Substitutions in a nanobody directed against a Flavobacteriales plasmid stabilization protein

Target, a plasmid stabilization protein from Flavobacteriales: MKVIYSKNALITLHEIIEFLEYRWTEKEIQNLNNDLEKLIESLRDKIISYPKIDSKANLRFAFIGKKQIKVFFETHNDSVEILLFWANKKDPKHLKFLLNLK

Starting nanobody, numbered sequentially along the chain: QVQLQESGGGLVQAGGSLRLSCAASGNISSIHVMGWYRQAPGKERELVASILVRTFKEYADSVKGRFTISRDNAKNTVYLQMNSLKPEDTAVYYCAAILISDTDRFDFDDPPNKYWGQGTQVTVSS

Folding the sequences together gives this model.
């Protein structure tokens, strides 16, 4: 299973990490790294038990960082695309726009 | 427009340690992935370690627990601390950088090769 990051995923992850560098300890940041690594390993191994958001789009999400960050991804036959990292404090209307939800 | 300069390679005995450095210069404001790749004689270039967005790290299975990638944001420099070196680690090590503006999608296994350093030789003797 190939795991691919979209441009929006890289941008949103960068924004989250810049915010956390001044608020979280190194241990908390390392735990966040571990959460993402485990998610990616799960996706590469085709262990997919994450909740669907939209049945028509194969859109799913997972939590990392003690459920403070959602990772949205889309499954395909041979790949998984990480679409977005989303902190709970962000505007839900903007989230729907970035995910192309109605 | 990004220039990468590796340093820190050399000859070391098995079980020893080396620290590689890669300094980035030029138009670096949108760099999001930096990493180390290596190429042994007669083999293809392979991922060693990468750091996504300053803190997220990926390692090849063969180096986990022995190598550590890190980044100094103030100096725009990425490091590879290599411990418990083995003769199998002998290779030319290349720094790579990928700007967000140059990629629609990113795959750690097959990254777009936008910017490469010149490489630094690491030789591990038995």
């Amino acid at each position: 299973m190939k795991v691919i990051y979209s441009k929006n995923a890289l941008i949103t992850l960068h924004e989250i990490i810049e915010f956390l560098e001044y608020r979280w300890t190194e241990k908390e940041i390392q735990n966040l790294n571990n959460d993402l690594e485990k998610l990616i390993e799960s996706l590469r191994d085709k262990i997919i038990s994450y909740p669907k958001i939209d049945s028509k789009a194969n859109l799913r999400f997972a939590f990392i960082g003690k459920k403070q960050i959602k990772v949205f991804f889309e499954t395909h036959n041979d790949s998984v695309e990480i679409l977005l990292f989303w902190a709970n404090k962000k505007d839900p209307k903007h989230l729907k726009f970035l995910l192309n939800l109605k | 427009q990004v220039q990468l300069q590796e340093s820190g390679g050399g000859l070391v005995q098995a079980g020893g340690s080396l620290r590689l450095s890669c300094a980035a210069s030029g138009n670096i404001s949108s760099i999001h992935v930096m990493g180390w790749y290596r190429q042994a004689p007669g083999k293809e270039r392979e991922l060693v370690a990468s750091i996504l967005v300053r803190t997220f790290k990926e390692y090849a299975d063969s180096v986990k627990g022995r190598f550590t990638i890190s980044r100094d944001n103030a100096k725009n420099t990425v490091y590879l601390q290599m411990n418990s070196l083995k003769p199998e680690d002998t290779a030319v090590y290349y720094c790579a950088a990928i700007l967000i503006s140059d990629t629609d999608r990113f795959d750690f296994d097959d990254p777009p090769n936008k910017y490469w350093g010149q490489g630094t030789q690491v030789t591990v003797s038995s």

Nothing was measured in the laboratory, and every structure and outcome below is a computed prediction.

1. The first variant introduced I100E into CDR3 of the starting nanobody, which served as the parent. I100 had rested against K7, L10 and I11 on a target helix. No effect on affinity was predicted, and the parent was kept. E100 only grazed target K7 and I11, and the salt bridge from binder D109 to target R44 disappeared. The contacts did not explain why these losses were tolerated.

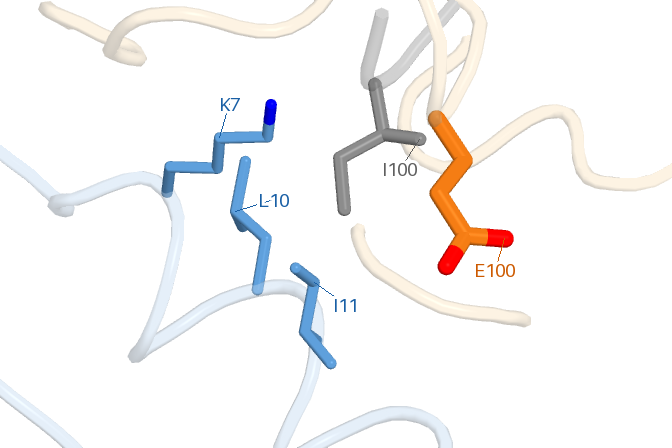
Close-up of I100E with target K7, L10 and I11, showing the old side chain in gray, the new one in orange and target residues in blue. Dashes in these pictures mark polar contacts in a single prediction; the text counts only contacts that most of the models share.

2. R54A and T55D were combined in CDR2. R54 had formed a salt bridge with target E18, while T55 had contacted target I29 and made a backbone hydrogen bond to target N33. With both introduced, the predicted interaction persisted essentially unaltered, and neither was retained. A54 lay against target I17 and took over the backbone bond to N33, which D55 hardly reached. This rearrangement may have compensated for the lost salt bridge.

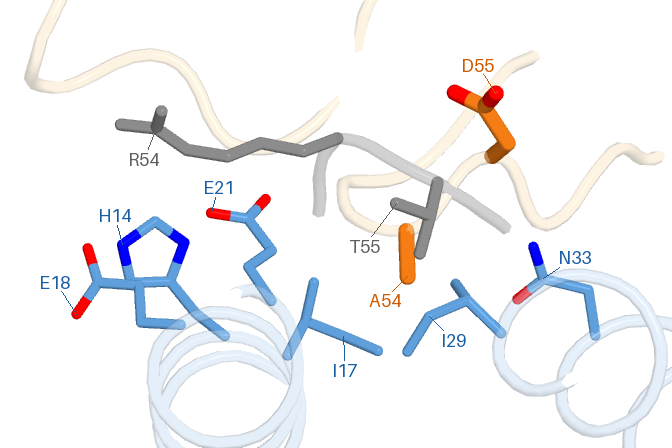
Close-up of R54A and T55D with target H14, I17, E18, E21, I29 and N33.

3. L52P in CDR2 was paired with I100D in CDR3. L52 had contacted target Y5, L10 and L13, and I100 had contacted target K7, L10 and I11. In predicted binding, the advantage went to the parent. The variant could not be placed reliably on the target. Since an acidic residue had been tolerated at position 100, distortion of CDR2 by proline was a plausible cause, although the shorter aspartate could also have contributed.

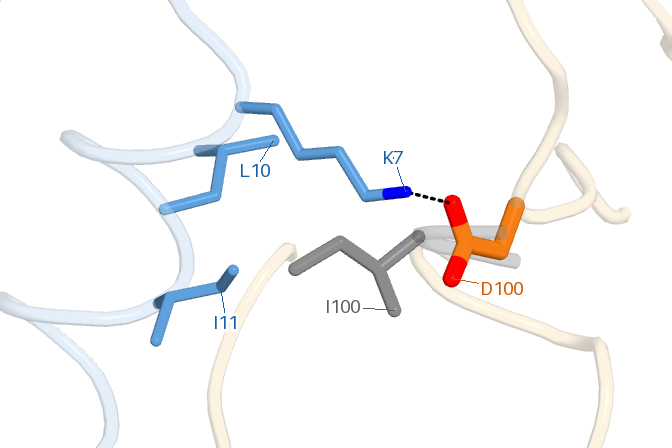
Close-up of I100D with target K7, L10 and I11.

4. The next variant carried I31L in CDR1 and F106V in CDR3. I31 had made no consistent target contact, whereas F106 had lain against target Y5 and shared a backbone hydrogen bond with it. The variant was expected to bind more tightly and became the parent. L31 reached target I11 and H14, while binder H32 lost its contact with H14. V106 kept the backbone bond to Y5 and, along with binder F108, now contacted target L10. Better nonpolar coverage of the helix probably helped, but the two contributions were not separated.

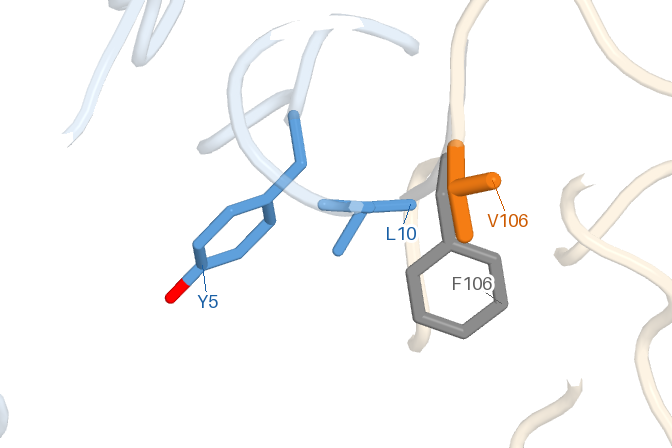
Close-up of F106V with target Y5 and L10.

5. K57T and E58L changed adjacent CDR2 residues. In the parent, K57 had made a salt bridge with target E26 and a backbone hydrogen bond to target N33, and E58 had only brushed target Y5, N33 and L36. The predicted effect on affinity was beneficial, and both were carried forward. T57 hydrogen-bonded to N33, and L58 made only marginal contact with Y5. Threonine's short polar side chain may have suited N33, or removing a poorly paired charge at position 58 may have helped.

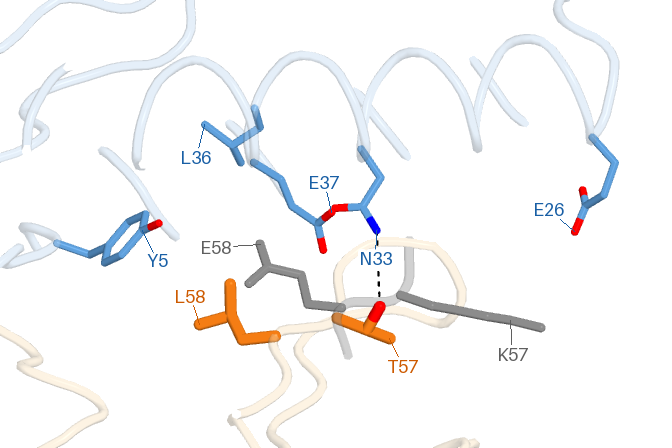
Close-up of K57T and E58L with target Y5, E26, N33, L36 and E37.

6. F108Y added a hydroxyl to a CDR3 ring that had lain against target Y5. Once it was introduced, the modelled interaction weakened, and the parent was kept. Y108 still contacted Y5, so the contacts offered no clear explanation. One possibility was that the hydroxyl entered a largely nonpolar site without finding a hydrogen-bond partner.

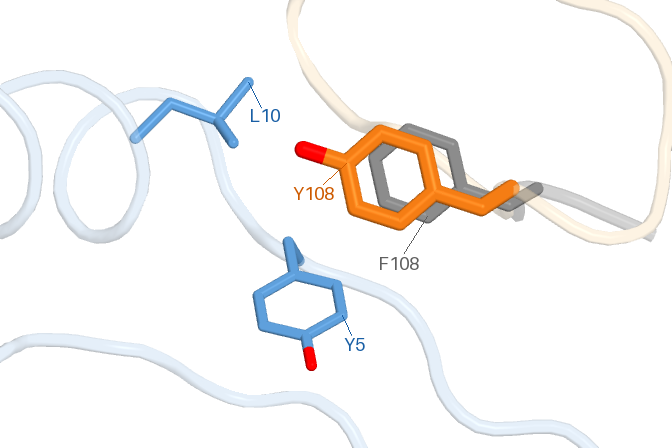
Close-up of F108Y with target Y5 and L10.

7. V33P, L52I and I100V altered one residue in each CDR. V33 had lacked a stable target contact, L52 had contacted target L13, and I100 had contacted target L10. The binding prediction favored the variant, which became the parent. P33 and I52 touched L10 only lightly, while V100 met both L10 and target K7. Binder S30 gained a hydrogen bond to target H14, and binder V53 exchanged target I17 for L10 and L13. The loops seemed to have settled better against the helix, though no single substitution could be credited.

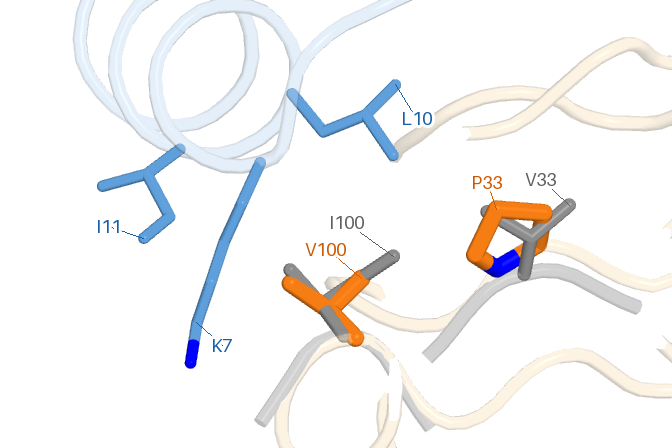
Close-up of I100V and V33P with target K7, L10 and I11.

8. L31Y, R54L and D107E also spanned the three CDRs. L31 had contacted target I11 and H14. R54 had run along target H14, I17 and E18, with a hydrogen bond to H14 and salt bridges to E18 and E21. D107 had skimmed target K2, V3 and I4. Weaker binding was expected of this variant, and it was discarded. E107 contacted K2, but Y31 lost I11, L54 kept only nonpolar contact with H14 and I17, and binder S30 lost its bond to H14. The poorer fit around H14 may have mattered more than the salt bridges, which an earlier variant at position 54 had done without.

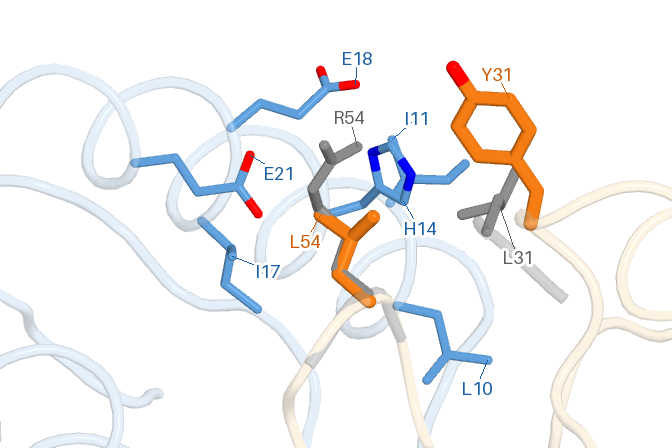
Close-up of R54L and L31Y with target L10, I11, H14, I17, E18 and E21.

9. T55R lengthened a CDR2 residue that had been in glancing contact with target I17, E21, I29 and N33. No appreciable effect on affinity was predicted, and the parent stayed. R55 formed salt bridges with target E21 and E26, while binder R54 lost its bridge to target E18. The neighboring arginines may simply have redistributed their pairing over the same acidic surface.

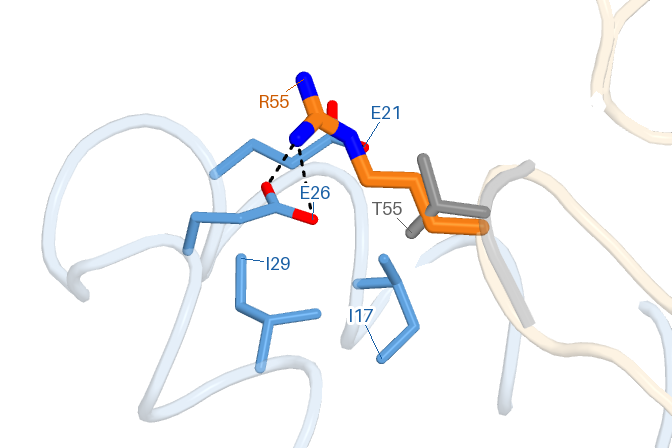
Close-up of T55R with target I17, E21, E26 and I29.

10. R105V replaced a CDR3 arginine that had lain against I4 and formed a salt bridge with E81, both in target strands. With valine in place, the predicted interaction weakened, and the substitution was dropped. V105 still contacted both residues but could not pair with the charge of E81. Binder D107 gained a salt bridge to target K2, while binder L31, R54 and F56 each lost a contact. Arginine's reach and positive charge probably suited this site better.

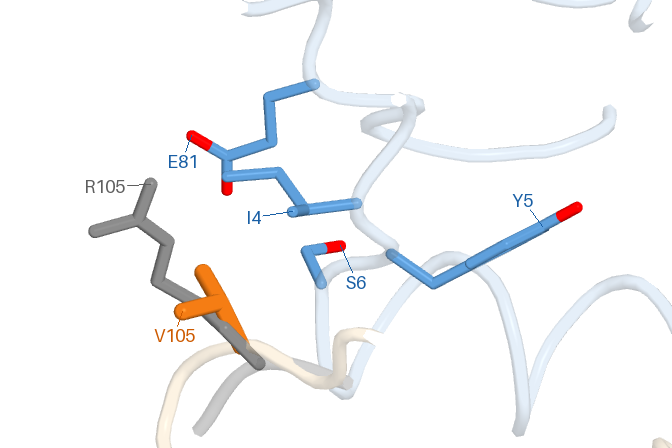
Close-up of R105V with target I4, Y5, S6 and E81.

11. V53S, R54P and F56I were made together in CDR2. V53 had contacted target L10, L13 and H14, R54 had engaged target H14, I17, E18 and E21, and F56 had covered target L13, I17, L32, N33 and L36. Variant and parent tied in predicted binding, so the parent was kept. S53 scarcely reached I17, P54 contacted only I17, and I56 retained L13, I17 and N33. Binder I52 gained target Y5 and L13, and binder T55 gained target I29. Opposing effects may have cancelled.

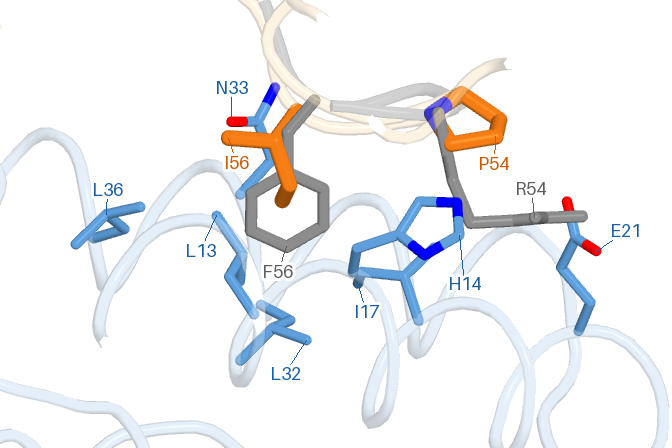
Close-up of F56I and R54P with target L13, H14, I17, E21, L32, N33 and L36.

12. L31V in CDR1 was combined with D107P in CDR3. L31 had rested on target I11 and H14, and D107 had sat loosely beside target K2, V3 and I4. This variant was expected to bind far more weakly and was not retained. No dependable binding arrangement emerged. Valine may have been too short to reach the helix, or proline may have disturbed the backbone pairing of adjacent binder V106 with target Y5.

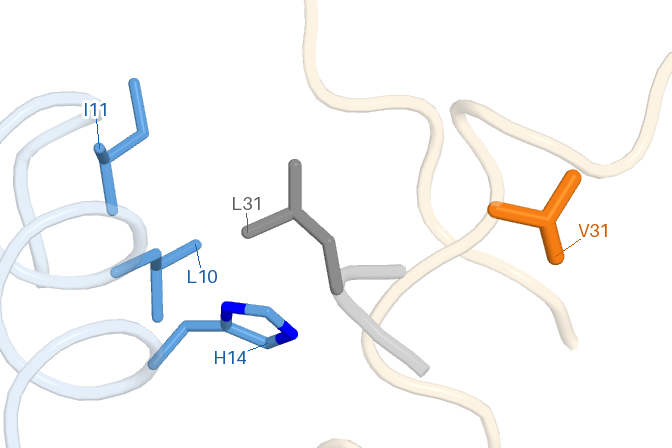
Close-up of L31V with target L10, I11 and H14, with the variant laid onto the parent's pose.

13. S101D and F108L both lay in CDR3, where S101 had grazed target K7 and F108 had contacted target Y5. The predicted effect on affinity was detrimental, and the parent stayed. D101 formed no salt bridge with K7, and L108 remained against Y5. Binder P33 and L58 gained contacts with target L10 and E37, respectively. The contacts did not account for the decline, although an unpaired charge at position 101 was a possible cost.

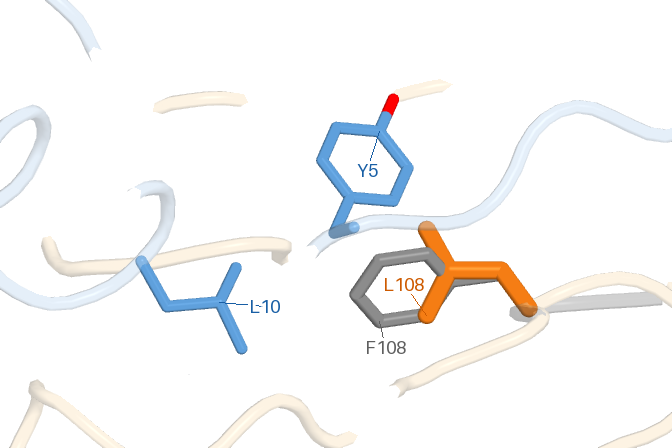
Close-up of F108L with target Y5 and L10.

14. F56I was introduced alone, replacing the CDR2 ring that had covered target L13, I17, L32, N33 and L36. The predicted interaction strengthened, and this variant became the parent. I56 kept only I17 and N33, but binder I52 gained target Y5 and L13, and binder R54 lay closer against target E21. The smaller side chain may have let the loop seat better. The result also suggested that V53S and R54P had jointly offset this benefit in variant 11.

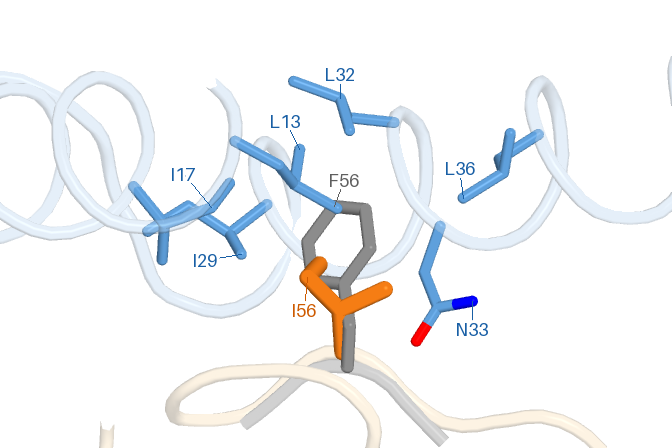
Close-up of F56I with target L13, I17, I29, L32, N33 and L36.

15. K114A shortened a CDR3 residue that had made no lasting contact with the target. Predicted binding was level with that of the parent, which was kept. A114 was likewise out of contact, probably explaining the tolerance. Binder I52 lost target Y5 and L13, and binder V100 lost target K7, without evident cost.

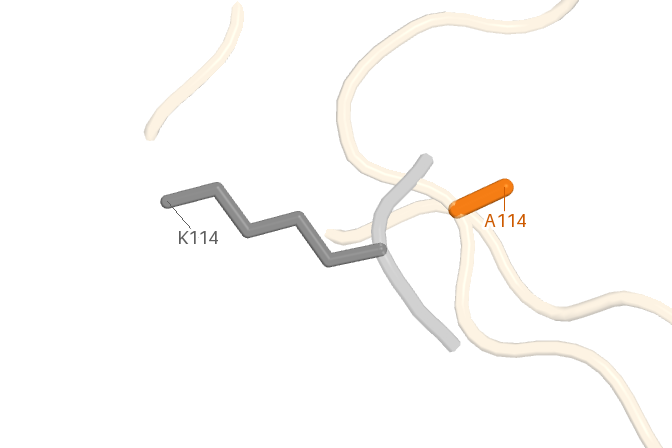
Close-up of K114A, with no target residue near enough to be drawn.

16. V53S in CDR2 was paired with R105G in CDR3. V53 had contacted target L10, L13 and H14, and R105 had lain against target I4 and E81. Much weaker binding was expected, and the variant was discarded. S53 shifted to target I17, binder R54 lost its hold on H14 and I17, and G105 only skirted target I4, Y5 and S6. Loosening the helix and strand contacts at once probably caused the decline, in keeping with the earlier cost of shortening R105.

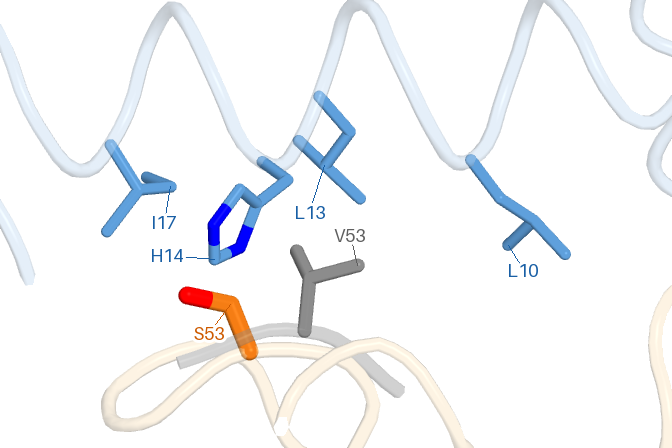
Close-up of V53S with target L10, L13, H14 and I17.

17. T55R in CDR2 was combined with F108L in CDR3. T55 had lightly touched target I17, E21, I29 and N33, and F108 had contacted target Y5 and L10. Essentially no effect on affinity was predicted, and the parent was retained. R55 lay against I29 and formed salt bridges with target E21 and E26, while L108 kept only Y5. Because T55R had been neutral alone, leucine seemed tolerable at position 108, pointing tentatively to S101D as the liability in variant 13.

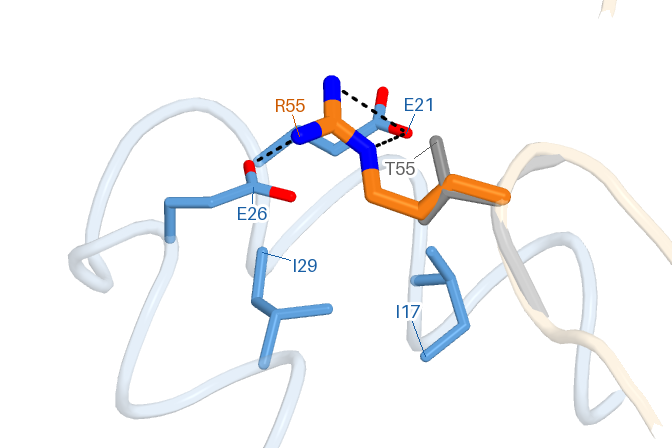
Close-up of T55R with target I17, E21, E26 and I29.

The best design overall was variant 14, which carried I31L, V33P, L52I, F56I, K57T, E58L, I100V and F106V. It was predicted to bind far better than the starting nanobody, and its interface was modelled with confidence.

Final nanobody: QVQLQESGGGLVQAGGSLRLSCAASGNISSLHPMGWYRQAPGKERELVASIIVRTITLYADSVKGRFTISRDNAKNTVYLQMNSLKPEDTAVYYCAAILVSDTDRVDFDDPPNKYWGQGTQVTVSS

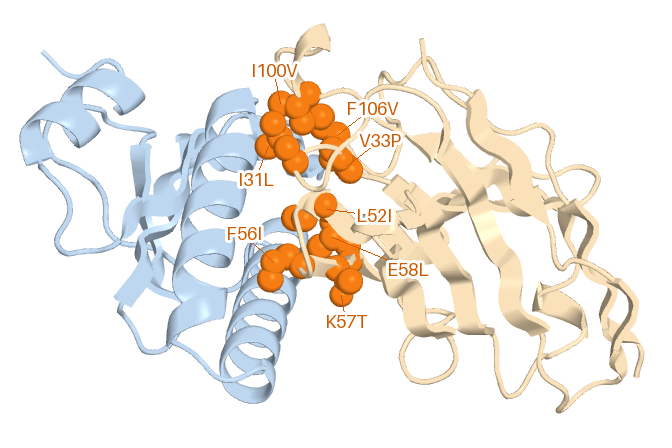
The whole final complex, with the target in pale blue, the binder in pale orange and the side chains that differ from the start as orange spheres.

Overall, the predictions favored medium-sized aliphatic side chains against the target helix bearing L10, I11, L13, H14 and I17. Binder L31, I52, V53, I56 and V100 supplied these, with the isolated F56I substitution giving the clearest evidence that a smaller residue could outperform an aromatic one. Binder S30 and R54 added hydrogen bonds to target H14, and binder T57 bonded to target N33. In CDR3, the backbones of D104 and V106 paired with target K7 and Y5, and D109 formed a salt bridge with target R44. Arginine was preferred at binder position 105, beside target I4 and E81, and a nonpolar side chain at position 108, beside target Y5 and L10.

The predictions argued against shortening binder R105 or adding a hydroxyl to F108. Prolines at binder positions 52 and 107 and aspartate at 101 also warranted caution, though each appeared only alongside another substitution. Extra salt bridges from position 55 to target E21 and E26 brought no predicted gain, suggesting that close nonpolar fit and an intact CDR3 backbone pairing mattered more than added charge.